# Editing a minibinder against a Brevundimonas ester cyclase

The site on this Brevundimonas ester cyclase posed a problem of mixed chemistry. Its strands presented valine, leucine, methionine and tryptophan side chains among acidic and basic ones, so a binder had to cover nonpolar surface while accommodating charges of both signs.

Target sequence: MAGAGREEGCAGDMSRSELDALARRWMTFWQGADLVDFTALHTPDFVDHAAAGRPSTREGFRDGVAALYRAFPDFHARIEDLVIDEAAAKVVVRWSATGRHAAPFMGVAATGLTLDFRGLEMLHCRDGRIAARWGEWDGESLLDQLRA

Starting binder, 73 residues: MEEKYYILFKTSKKIRVMTVTKKELEEMSEKILEALKKSFSEMTGDPESVQMIFALKEDKEVEFKNKEELLKR

Folding the sequences together gives this model.
Amino acid sequence: MAGAGREEGCAGDMSRSELDALARRWMTFWQGADLVDFTALHTPDFVDHAAAGRPSTREGFRDGVAALYRAFPDFHARIEDLVIDEAAAKVVVRWSATGRHAAPFMGVAATGLTLDFRGLEMLHCRDGRIAARWGEWDGESLLDQLRA
Amino acid sequence: MEEKYYILFKTSKKIRVMTVTKKELEEMSEKILEALKKSFSEMTGDPESVQMIFALKEDKEVEFKNKEELLKR
């Protein structure tokens, strides 16, 4: 990668197909892929706008994903909709997922229940990487499922 | 980048807030905003349309139905 000094000429010109591929690659980390390359898929100045009290850095975000997999070892997401704005270098993903509740999560000790997750991500992309994310899921639904 | 704006996604039962800077709001296309609105509506499982409303974090009682009116202030 030391010889890839052309990012300046392409900085804001990610094609639709490149944005699609990046977002789909990013989503594989929510489908059980190991996290070895996760941090590098994000820019060094990455900002997690949904850090939930963790550092907003790419390392803080990776820690949050690792914590998710400790609570739900079989967490597995699906892309339900994917919208690309090529000019803005943004992708919105609406997703769903399942996972069995195997360790403390949201203040609730492991229940063994399989939860249904629904959420969205907005990704800002730059230079073949994720530069920022905004994420939401329906936390009330998750708590309702845990307390059912 | 200290000035913060809210994008509120409201249904009859739920409100969700996305906090953005002015620059981030200026960069959001109508396509992206509509995708966020649709995704929030479907994420909550409420078939009713979500309202998307814009406000300054400091003065959230003053609401705008489109970002251009907010950004002109």

The binder met this surface mainly through its second strand and second helix. All structures, and all judgments of whether binding rose, fell or held, were computed rather than measured. Each design was built on, and compared with, the best so far, called the reference.

## V20P, A35V, L36K and E42D

This design underperformed the start by a wide margin in silico and had no reliable pose. In the reference, binder Ala35 and Leu36 covered target Val83, Val92 and Met122. A lysine on that nonpolar patch or a proline in the binder's strand could have been disruptive, but no edit was isolated.

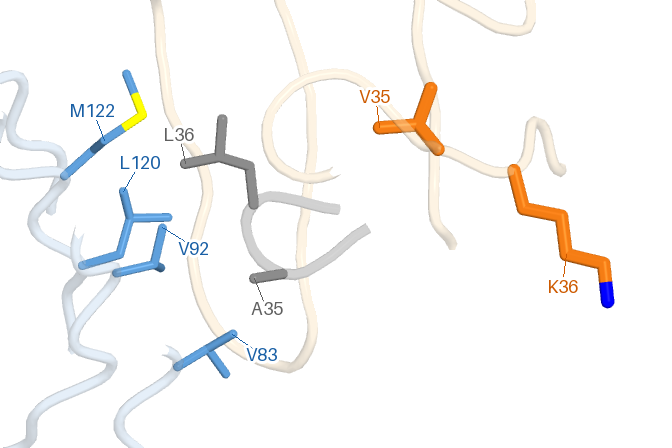
L36K and A35V overlaid on the reference pose near target Val83, Val92 and Met122, with old side chains gray, new ones orange and target residues blue. Only one of the repeated predictions is pictured each time, with dashes for its possible hydrogen bonds; the discussion ignores those that don't recur across predictions.

## S39E and M43D

The predicted effect of S39E with M43D was strongly negative, and the binder could not be placed with confidence. Binder Ser39 had rested against target Arg94 and Leu120, and Met43 against target Arg118, Gly119, Glu136 and Trp137. Partly burying two carboxylates there was probably costly.

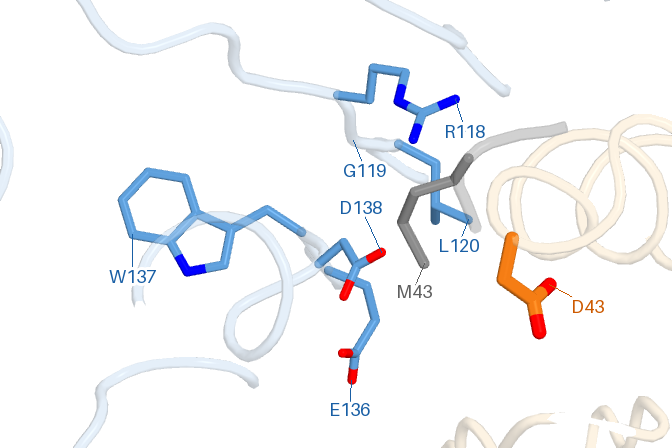
M43D overlaid on the reference pose near target Arg118, Glu136 and Trp137.

## T19E

T19E alone was expected to hurt severely, leaving no dependable model of the complex. Binder Thr19 had only grazed target Trp134, so its contacts did not explain the loss.

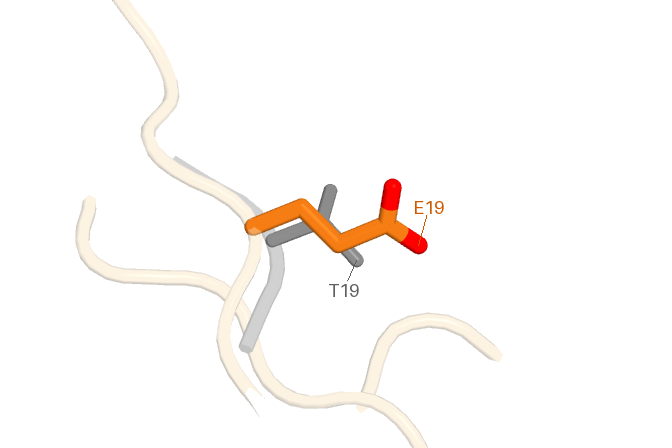
T19E, with no target residue close enough to draw.

## I32M

With I32M, the binder fell far behind the reference in silico. Methionine kept the isoleucine's contacts with target Asp85, Lys90 and Val92 and added Met122, while binder Glu27 lost its salt bridge to target Lys90. These shifts gave no clear reason for so large a drop.

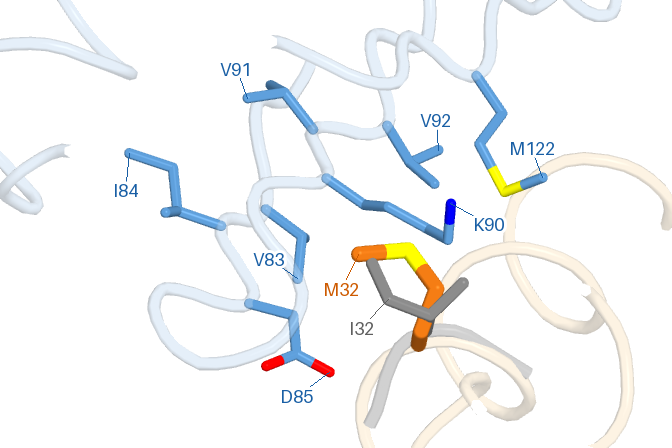
I32M near target Asp85, Lys90, Val92 and Met122.

## S29P

S29P outperformed the start in silico and became the reference. Binder Ser29, in the loop before the second helix, had hydrogen-bonded to target Asp85. Proline instead packed against target Asp85, Ala88 and Lys90, and may have stiffened the loop. Binder Arg16 exchanged a salt bridge with target Asp138 for one with Glu136. The bridge from binder Glu27 was lost here too, suggesting it was dispensable.

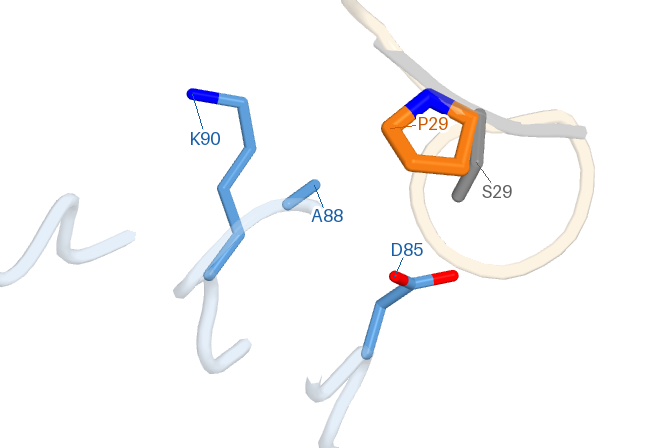
S29P near target Asp85, Ala88 and Lys90.

## V20L, E24T, L36I and E42A

Together, these edits had a large negative predicted effect and yielded no trustworthy pose. Binder Val20 and Glu24 had contacted target Trp134, Leu36 had lain on target Val92 and Met122, and Glu42 on target Arg94. Altered shape or the loss of two carboxylates might have been responsible.

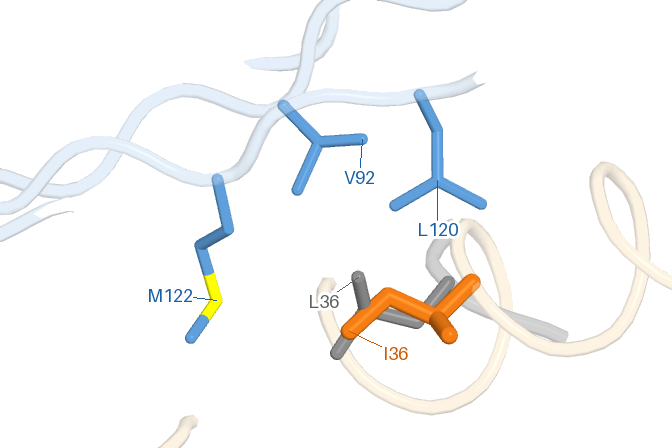
L36I near target Val92, Leu120 and Met122.

## K14R, T19E, V20F and I32M

This combination was expected to help, and all four edits were carried forward. Binder Arg14 formed salt bridges with target Asp138 and Glu140, whereas lysine had bridged only Asp138. The larger binder Phe20 extended from target Trp134 to Met122. Binder Glu19 retained a backbone hydrogen bond to target Trp134, and Met32 gained target Val83 while leaving Val92 and Met122.

No edit could be credited individually. T19E and I32M had each been strongly unfavorable alone, so either their effects depended on context or the other edits outweighed them.

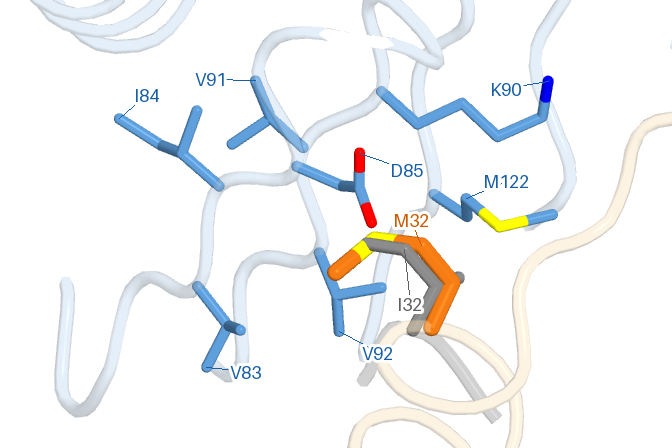
I32M near target Val83, Asp85 and Lys90.

## S39I

S39I underperformed sharply in silico. Isoleucine added target Val92 to the serine's contacts with Arg94 and Leu120, but binder Ala35 lost its hold on that same valine. The branched side chain probably crowded a closely seated stretch of helix.

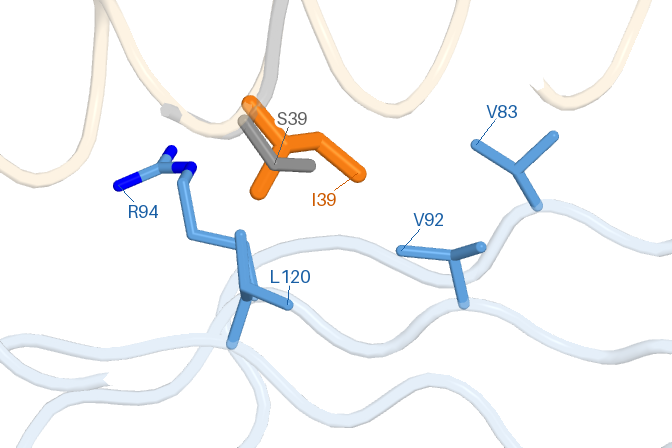
S39I near target Val92, Arg94 and Leu120.

## R14W, F20L, A35S and L36E

These four edits were expected to hurt greatly, and no binding pose could be assigned reliably. They removed the charge that paired binder Arg14 with target Asp138 and Glu140, took away the ring of binder Phe20, and put polar groups where the helix had covered target Val83, Val92 and Met122. Any of these could have contributed.

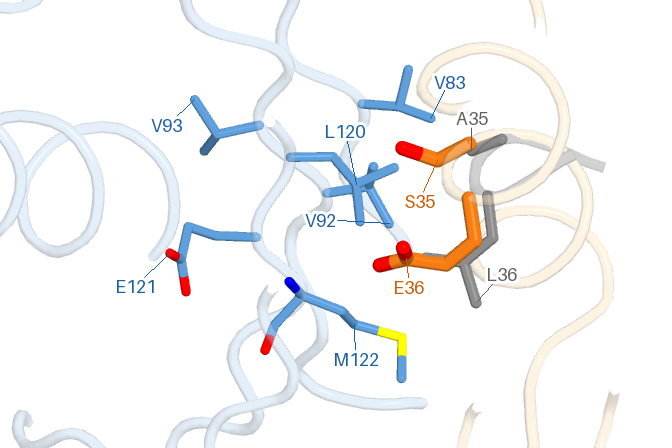
L36E and A35S overlaid on the reference pose near target Val83, Val92 and Met122.

## S39A and T44I

The predicted effect of this pair was positive, making it the new reference. Binder Ala39 kept the contact with target Leu120 and released Arg94, while binder Met43 gained target Asp138. Binder Ile44 only brushed target Arg118 and Asp138, much as threonine had brushed Asp138. A small, helix-favoring alanine plausibly suited the tight space, although the two edits were not separated.

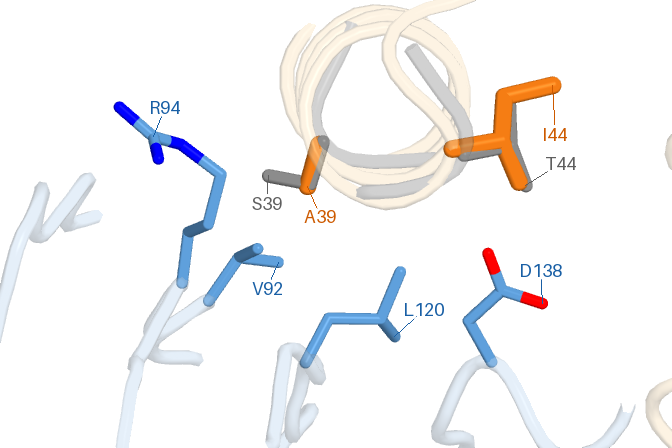
S39A and T44I with target Val92, Arg94, Leu120 and Asp138.

## E24D

Shortening binder Glu24 to aspartate had a negative predicted effect. This first-helix residue still hydrogen-bonded to target His49 and touched Trp134, but no longer packed against the histidine. Binder Glu19 also lost a backbone hydrogen bond to that histidine, suggesting that glutamate's extra reach helped seat this edge of the interface.

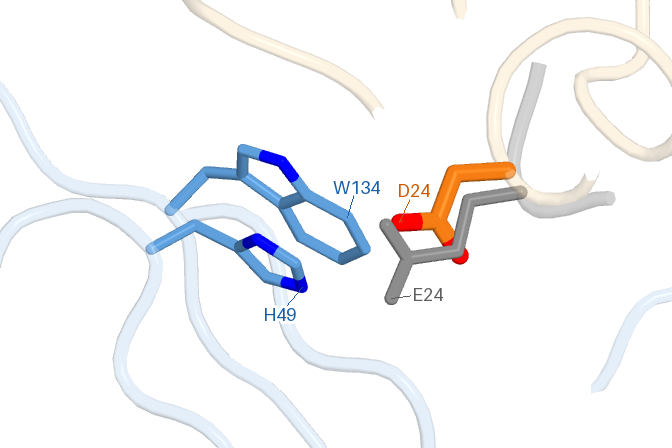
E24D near target His49 and Trp134.

## E19R and I44V

The design carrying E19R and I44V underperformed in silico. Binder Arg19 kept the backbone hydrogen bond to target Trp134 but lost the one to His49. Packing also disappeared between binder Phe20 and target Met122, and between binder Glu24 and target His49. Binder Val44 remained as peripheral as isoleucine, pointing tentatively to position 19.

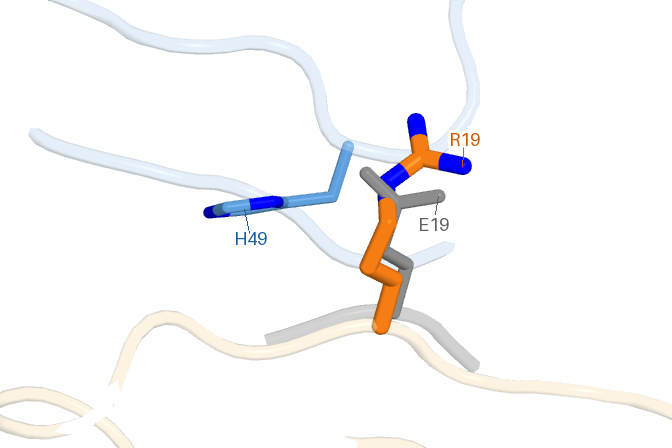
E19R near target His49.

## L36A and G45F

L36A with G45F was expected to hurt substantially. Binder Leu36 had packed against target Val92 and Met122, whereas alanine scarcely reached Leu120 and Met122. Binder Phe45 made firmer contact with target Arg118 than glycine had, but binder Arg16 lost its salt bridge to target Asp138. A gap in the nonpolar center was a plausible cause, though replacing the loop glycine may also have mattered.

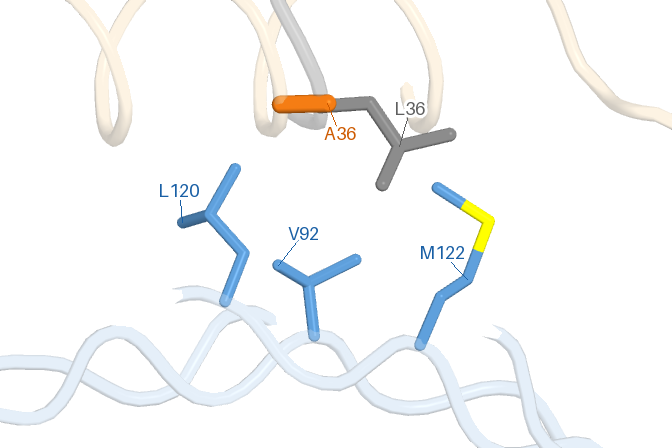
L36A near target Val92, Leu120 and Met122.

## F20V and E24D

The predicted effect of these edits was markedly negative. Both binder positions still touched target Trp134, but Val20 fell short of target Met122 and Asp24 lost target His49. The drop exceeded that of E24D alone, implying that the phenylalanine's bulk contributed.

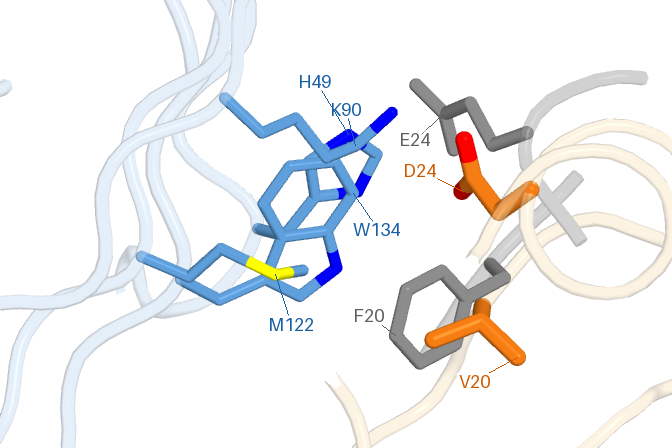
F20V and E24D with target His49, Met122 and Trp134.

## E19H and M28E

In silico, this design heavily underperformed the reference. Binder Glu28 kept the methionine's contacts with target Lys90 and Met122 and gained a salt bridge to the lysine, while binder His19 lost the backbone bond to target His49. That loss, or a charge placed against target Met122, may have outweighed the new ion pair.

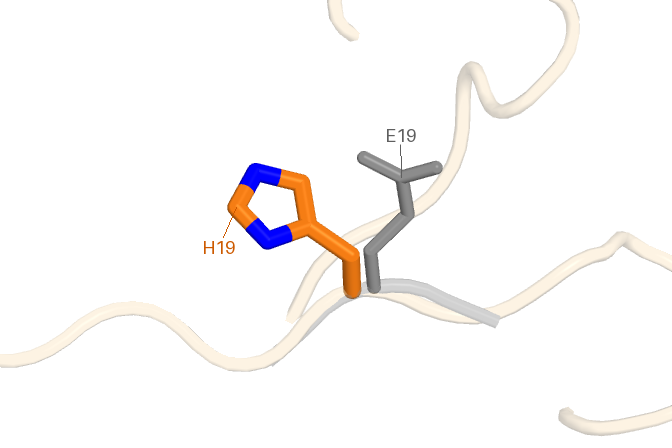
E19H, with no target residue close enough to draw.

## F54L

F54L was expected to hurt considerably. Neither side chain at this position in the binder's third strand had lasting contact with the target, yet binder Glu19 lost its bond to target His49 and binder Glu24 stopped packing there. An indirect effect through the binder's fold was possible, but the contacts did not establish one.

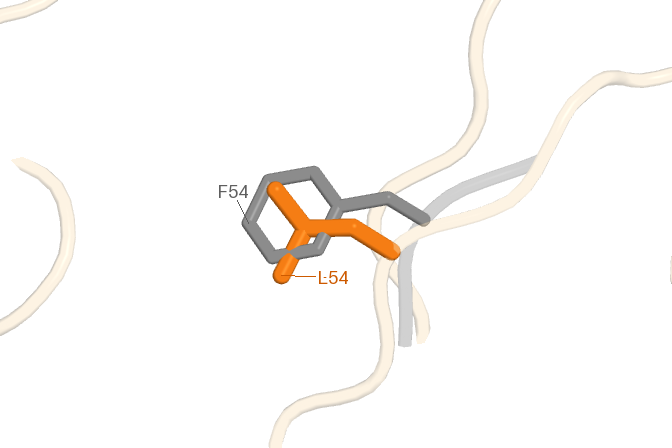
F54L, with no target residue close enough to draw.

## Overall best design

The best design carried K14R, T19E, V20F, S29P, I32M, S39A and T44I. It far outperformed the start in silico, and its interface was predicted with confidence.

Final sequence: MEEKYYILFKTSKRIRVMEFTKKELEEMPEKMLEALKKAFSEMIGDPESVQMIFALKEDKEVEFKNKEELLKR

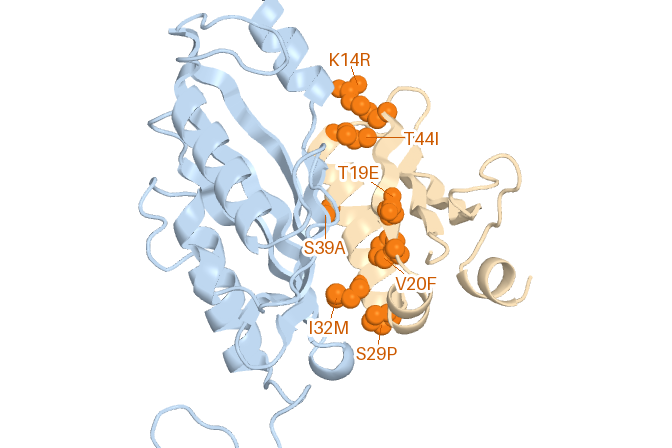
The final complex, with the target pale blue, the binder pale orange and side chains that differ from the start as orange spheres.

## What the predictions favored

The predictions favored a closely fitted nonpolar center. Binder Ala35 and Leu36 covered target Val83, Val92 and Met122, a small Ala39 sat against target Leu120, and the long Met43 spanned target Arg118 to Trp137. Aromatic binder Phe20 linked target Met122 and Trp134, with Met18 and Met28 alongside, while Pro29 fitted beside target Asp85 and Ala88.

Around that center, the favored design matched the target's polar groups. Binder Arg14 and Arg16 faced acidic target Glu136, Asp138 and Glu140, binder Lys38 paired with target Asp81, and binder Glu42 with target Arg94. Target His49 was engaged by binder Glu24 and the backbone of Glu19.

Single edits argued against a bulky isoleucine at binder position 39, a shorter acid at 24 and replacing Phe54 with leucine. Combined edits argued, less directly, against replacing Leu36, shrinking Phe20, exchanging Glu19 for arginine or histidine, and placing charges at binder positions 28, 36, 39 or 43.